Client: The target is an IPExxxVDY family protein: MAVHKLVIDDFEEADFQLIAIHTTLEDYRLAYFINQNLPILLSRSKKEIQTSFQTIKTGFTRFVFEDPDNQIAWNLIENKKEIAISQKNKGQTLFENTEEFTNTLYLVPEYKKVDFFFKIDAEKSQINIAGLMEKIKNIPSLTTLYQVDKSKIKSKNNLIF

The starting binder is: NKKNLKNIDIDDEKDRIYFQKILNALFPPEETEEPGKELLKVAKEKGKLNELEDIMFEVVDEEMEKGDIDLEEIVEKIKERLQ

The two are predicted to dock like this:
Amino acid sequence: MAVHKLVIDDFEEADFQLIAIHTTLEDYRLAYFINQNLPILLSRSKKEIQTSFQTIKTGFTRFVFEDPDNQIAWNLIENKKEIAISQKNKGQTLFENTEEFTNTLYLVPEYKKVDFFFKIDAEKSQINIAGLMEKIKNIPSLTTLYQVDKSKIKSKNNLIF
Amino acid sequence: NKKNLKNIDIDDEKDRIYFQKILNALFPPEETEEPGKELLKVAKEKGKLNELEDIMFEVVDEEMEKGDIDLEEIVEKIKERLQ
């Protein structure tokens, strides 16, 4: 049962559309509202998008719906997350004030205002992207919604999974 | 509204998926299928199909605020509110 997989060396020509979403919604609420407005059923995946940042390895949440009969894959992808970083300078930070600091990590750092990417792996003729975005706009609490120009993405490896 | 819940057929797999939306937002589908069937059955028996979505969301919101979520606990709390 085949799922669309992006070949890394052909990113810009690959058959997928990418929608950027800025919202104050929690990830599970956004996934739920997408399921309400589109005929898909996103599910939280145990296969997070793994990345490394300054030797810190972390997984970014993704929600997936696969339609193998039509060779379409839908992914809602977390773009930013806060992680706790323990400060261990000279031991004193660890003991006297072992505070965890929060740091914001980005899957696609050139798009820091984007909270989520909605990635649809499908032949272009199968997806009416304008109609899709119109339905997504019905979701409450979305601030910004736009189609991403794939040629401007620098962090291409992080969108191949 | 698009969720014609009165017509949900518990024996139809596609119909059962409607009630799994929030659970699947937290847990993978292989874990939520049986709990989803149970919740839909209880909601139908109690005449609360129209309320099921809101009840599930309330419980999920409460459990996510606590930060340590457990599918069995979420399911039990939803069932309690369906009573």

Consultant: All structures and binding effects here are predictions from modelled interfaces, not measurements.

Client: Does Lys2Glu with Glu30Pro strengthen or weaken the complex?

Consultant: It is predicted to weaken it. Binder Lys2, in a loop, rests against target Gln36 and hydrogen-bonds to its backbone, while Glu30 has no steady partner. The variant cannot be placed reliably, so the cause is unclear.

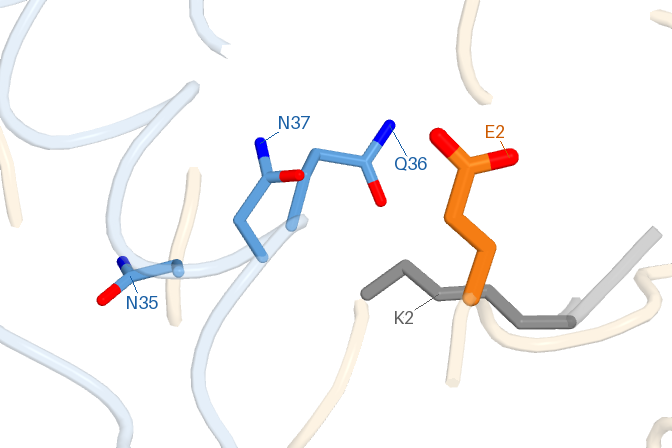
Lys2Glu overlaid on the parent pose near target Asn35, Gln36 and Asn37, with the old side chain gray, the new orange and the target blue. The close-ups each come from a single predicted structure, whose polar contacts are dashed; only those that persist from model to model count as bonds in the text.

Client: Would Asn24Ser with Met64Phe hurt the binder's grip?

Consultant: No, predicted binding holds steady. In helix 1, Ser24 loses Asn24's backbone hydrogen bond to target Arg44 and only grazes that loop. In helix 3, Phe64 lies against target Tyr28 as methionine does. Neither is kept.

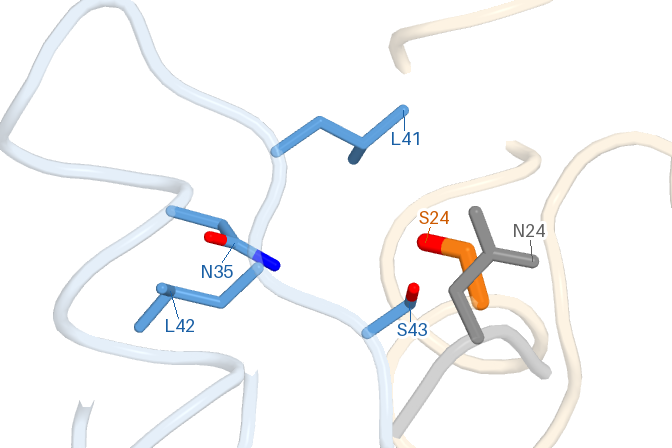
Asn24Ser beside target Asn35, Leu41, Leu42 and Ser43.

Client: I'm thinking about Lys21Arg with Leu26Phe. Worth it?

Consultant: Not for binding; no change is expected. In helix 1, Arg21 keeps lysine's contact with target Leu41 but loses Tyr32 and Asn35. Phe26 retains target Tyr28, adding Tyr32 and a backbone hydrogen bond to Arg44. Gains and losses may cancel, and the parent sequence stays.

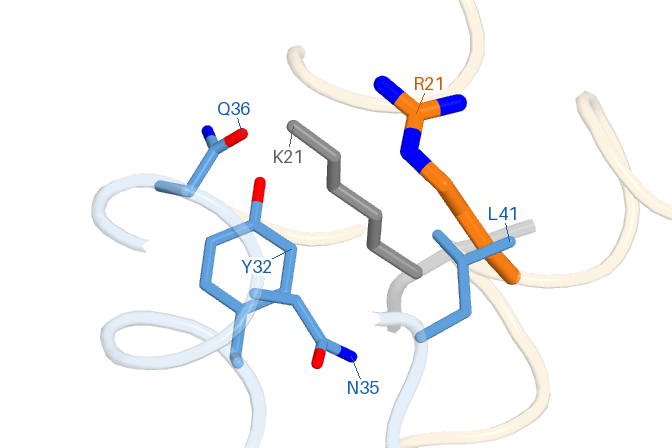
Lys21Arg with target Tyr32, Asn35, Gln36 and Leu41.

Client: Say whether Lys2Gln with Pro29Asp raises binding.

Consultant: It doesn't; predicted binding falls. In the parent, Lys2 meets target Gln36, and Pro29 in helix 2 meets target Ser43. The new contacts are uncertain. Both designs replacing Lys2 fare worse, but neither isolates it.

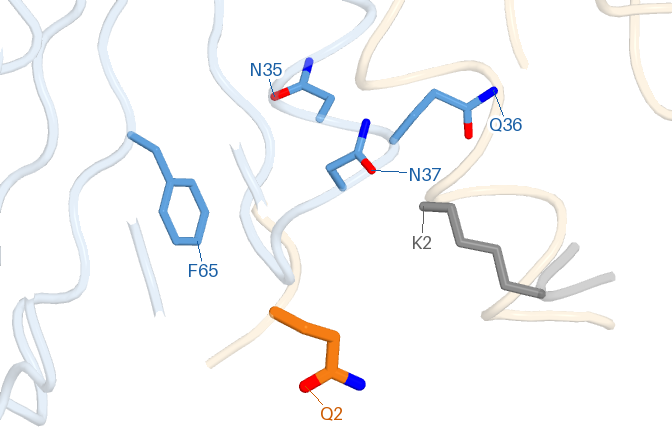
Lys2Gln overlaid on the parent pose near target Asn35, Gln36, Asn37 and Phe65.

Client: Would Leu26Gly with Phe57Met hurt how the binder sticks?

Consultant: Yes, it's predicted to hurt. Leu26 sits against target Tyr28, and Phe57 in helix 3 against target Arg29 and Tyr32. No dependable pose emerges, but removing a leucine side chain and an aromatic ring plausibly thins the cover over those tyrosines.

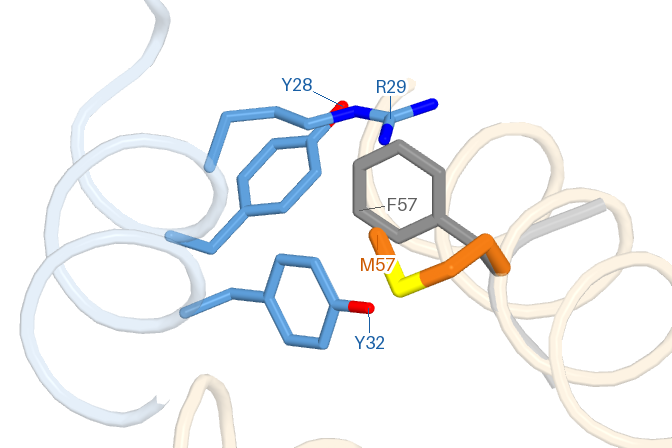
Phe57Met with target Tyr28, Arg29 and Tyr32.

Client: Can Glu30Asp with Glu31Arg out-bind the parent sequence?

Consultant: No, it is predicted to fall short, and its placement is uncertain. In helix 2, Glu30 has no steady contact, but Glu31 forms a salt bridge with target Lys46. Arginine there could turn attraction into repulsion.

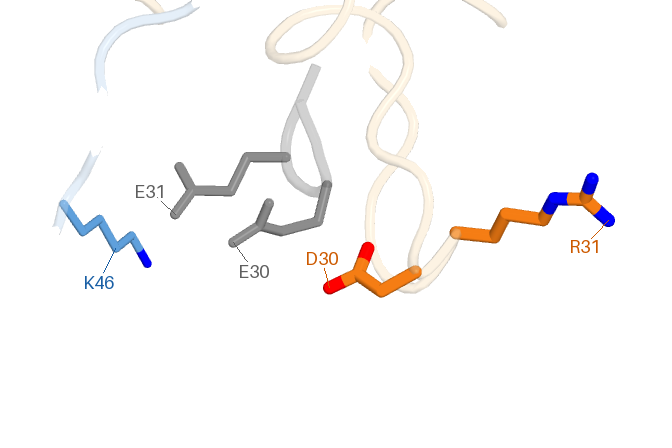
Glu31Arg and Glu30Asp overlaid on the parent pose near target Lys46.

Client: Does Asn24Leu with Pro29Lys strengthen or weaken the complex?

Consultant: It strengthens the modelled complex and becomes the parent sequence. Leu24 keeps the backbone bond to target Arg44 and adds packing against Leu41 and Ser43. Binder Leu26 gains a backbone bond to that same arginine, while Lys29 only brushes the serine. Leucine meeting leucine is the likelier benefit, though the substitutions come together.

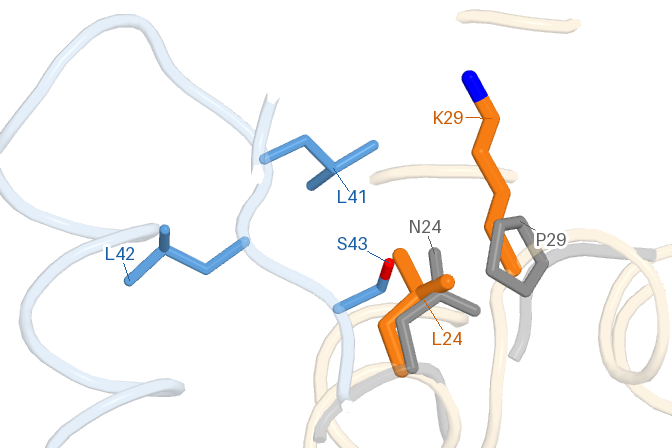
Asn24Leu and Pro29Lys beside target Leu41, Leu42 and Ser43.

Client: Would Phe27Leu hurt the binder's grip?

Consultant: No, binding is expected to hold steady. Either side chain at this loop position just skims target Ser43 and Arg44. Binder Glu53 gains packing against target Tyr32 without evident benefit, and the substitution is dropped.

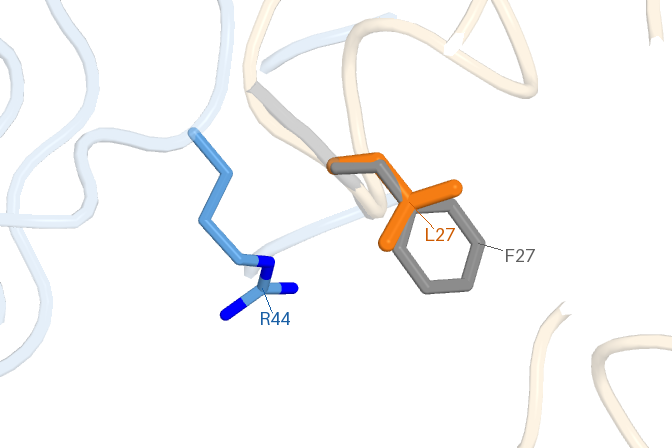
Phe27Leu near target Arg44.

Client: Is Leu26Phe with Phe57Lys worth it?

Consultant: Probably not; binding is predicted to fall, with no trustworthy pose. In this parent, both residues touch target Tyr28, and Phe57 also covers target Arg29 and Tyr32. Since Leu26Phe is tolerated alongside Lys21Arg, suspicion falls on swapping the Phe57 ring for a charge.

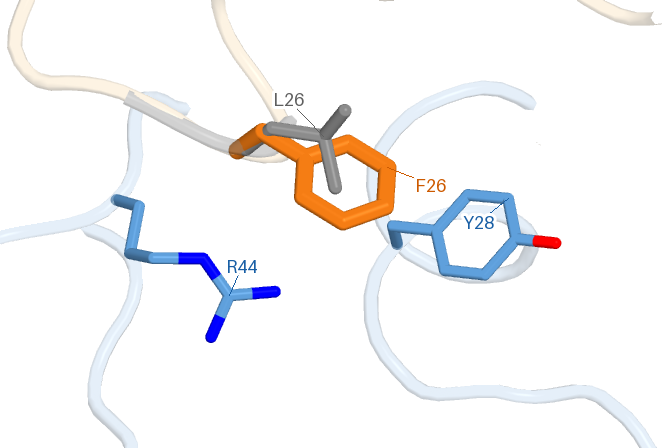
Leu26Phe with target Tyr28 and Arg44.

Client: Say whether Ala25Gly with Gln83Asn raises binding.

Consultant: It does in the prediction, and both are carried forward. Gly25 in helix 1 gives up alanine's contact with target Tyr28 but keeps the backbone bond to Arg44. Binder residue 83 has no steady contact either way. These contacts don't explain the gain.

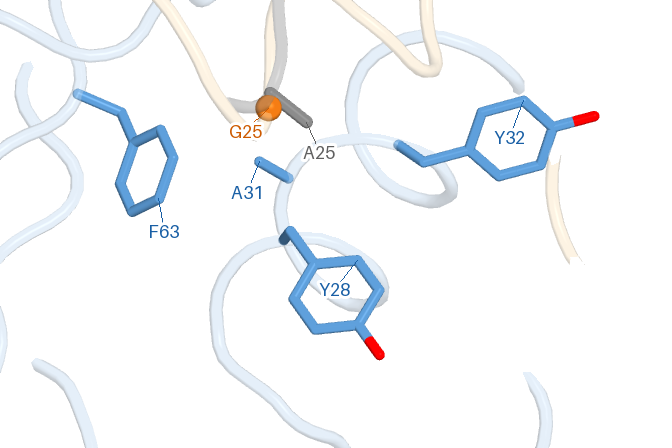
Ala25Gly with target Tyr28, Ala31, Tyr32 and Phe63.

Client: Would Gln20Leu hurt how the binder sticks?

Consultant: Yes, it's predicted to hurt badly. Gln20 in helix 1 has no steady target partner, and the variant has no reliable placement, so contacts offer no explanation.

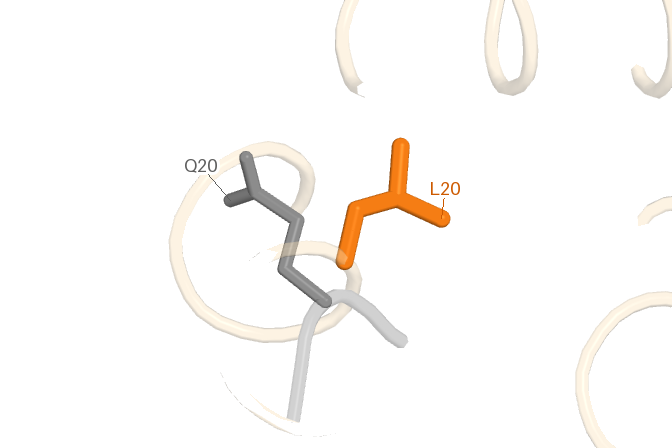
Gln20Leu, with no target residue close enough to draw.

Client: Can Phe27Thr with Val60Tyr out-bind the parent sequence?

Consultant: No, its predicted binding falls far short. Phe27 is only marginally in contact, whereas Val60 in helix 3 nestles against target Tyr28. A bulky tyrosine might crowd that spot, but the pose is uncertain and Thr27 could contribute.

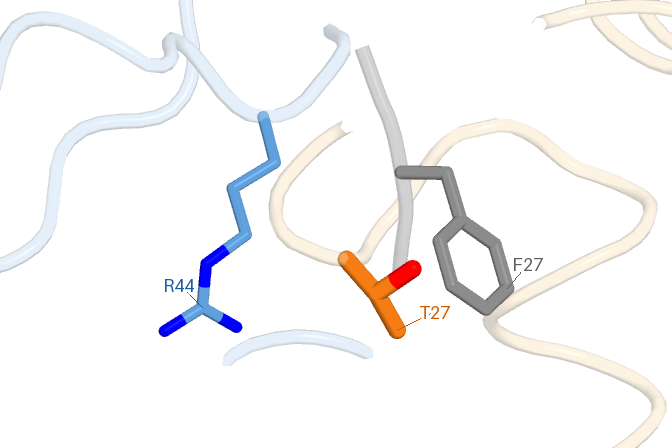
Phe27Thr near target Arg44.

Client: Does Lys21Gln with Glu31Ala strengthen or weaken the complex?

Consultant: It weakens the modelled complex. Gln21 still touches target Tyr32 and hydrogen-bonds to Gln36, but loses lysine's packing with Asn35 and Leu41 and its bond to the Asn35 backbone. Binder Ala31 loses the salt bridge to target Lys46. Either loss could matter.

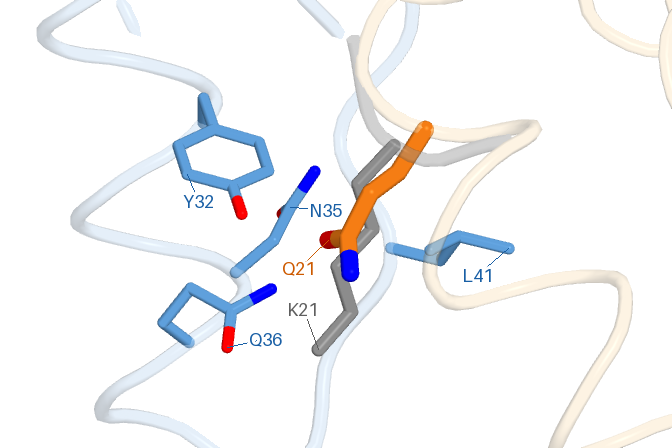
Lys21Gln with target Tyr32, Asn35, Gln36 and Leu41.

Client: Would Gln20Leu with Leu24Ser hurt the binder's grip?

Consultant: Yes, predicted binding weakens greatly. Ser24 hydrogen-bonds to the backbone of target Leu42 but loses Leu41, and binder Lys21 loses its bond to target Asn35. Leu20 makes no steady contact, yet that substitution is very costly alone, so serine's share is unclear.

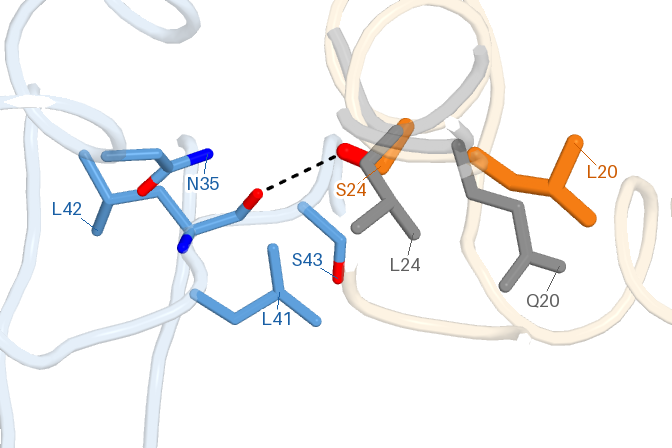
Leu24Ser and Gln20Leu with target Asn35, Leu41, Leu42 and Ser43.

Client: I'm thinking about Tyr18Arg. Worth it?

Consultant: Probably, yes. A large gain in binding is predicted, and it joins the parent sequence. Tyr18 in helix 1 grazes target Gln36, while Arg18 has no steady contact. Elsewhere, binder Lys29 gains a backbone hydrogen bond to target Ser43. The effect may be indirect, as the contacts hardly account for its size.

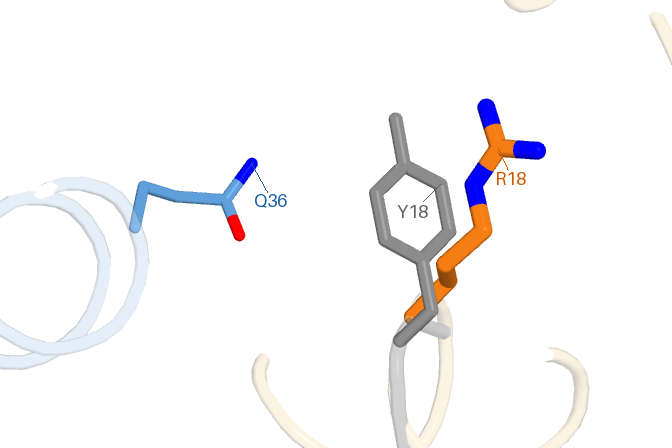
Tyr18Arg near target Gln36.

Client: Say whether Lys29Tyr with Glu53Ile raises binding.

Consultant: It does raise predicted binding, and both are kept. Tyr29 retains the backbone bond to target Ser43 but loses lysine's contact with Leu41. In helix 3, Ile53 trades a hydrogen bond to target Tyr32 for a light touch, while binder Phe57 gains packing against target Tyr28. A less polar neighbour may help Phe57 settle, but neither substitution is isolated.

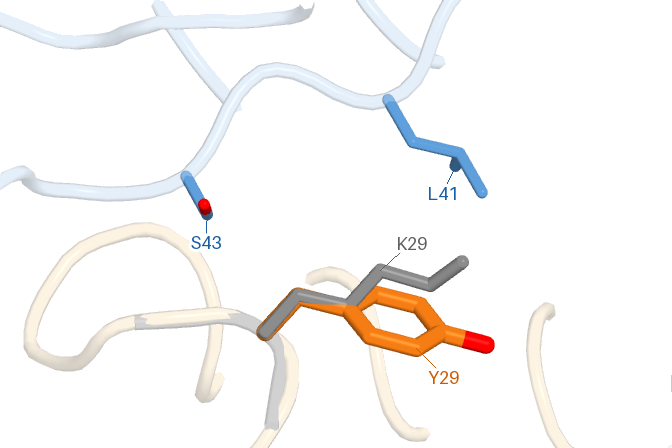
Lys29Tyr beside target Leu41 and Ser43.

Client: Would Leu24Asn with Tyr29Lys hurt how the binder sticks?

Consultant: Yes, a large loss is predicted. Asn24 keeps target Ser43 and the backbone bond to Arg44 but loses Leu41. Binder Lys29 lacks Tyr29's backbone bond to target Ser43. Because earlier parents accommodate Lys29, losing leucine's nonpolar contact seems the likelier cause.

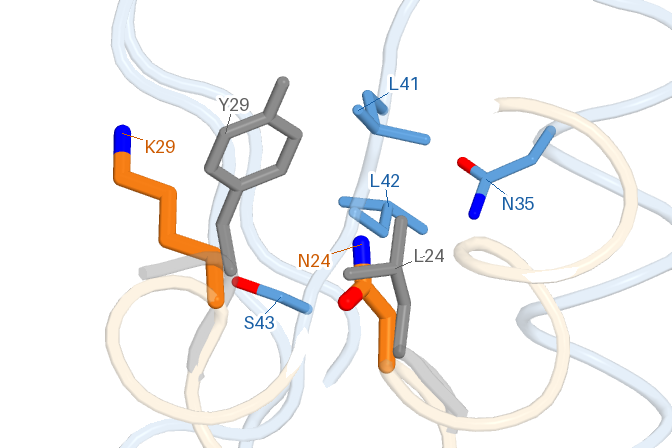
Leu24Asn and Tyr29Lys with target Asn35, Leu41, Leu42 and Ser43.

Client: Which design is best overall?

Consultant: The one carrying Tyr18Arg, Asn24Leu, Ala25Gly, Pro29Tyr, Glu53Ile and Gln83Asn. Its interface is confidently modelled, and its predicted binding is far better than the starting binder's: NKKNLKNIDIDDEKDRIRFQKILLGLFPYEETEEPGKELLKVAKEKGKLNELIDIMFEVVDEEMEKGDIDLEEIVEKIKERLN

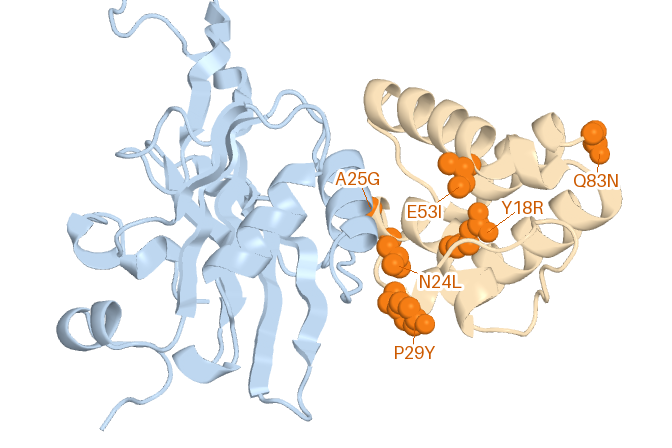
The final complex, with the target pale blue, the binder pale orange and side chains that differ from the start as orange spheres.

Client: What does this target want from a binder?

Consultant: The predictions favor nonpolar cover over target Tyr28 and Tyr32, supplied by binder Ile22, Leu26, Phe57, Val60 and Met64. Along the target loop from Leu41 to Arg44, they favor leucine at binder position 24, with backbone hydrogen bonds from positions 24, 25 and 29. The long side chain of binder Lys21 spans target Tyr32, Asn35, Gln36 and Leu41. Acidic residues meet the target's positive charges: binder Glu31 pairs with target Lys46, and binder Asp61, which is never varied, with target Arg29.

They also favor Arg18 and Gln20 in the binder, although neither has a steady contact. The clearest thing to avoid is leucine at binder position 20. Paired substitutions argue more tentatively against replacing binder Lys2, Glu31 or Phe57, putting a small polar residue in place of Leu24, stripping Leu26 to glycine, or enlarging Val60 to tyrosine.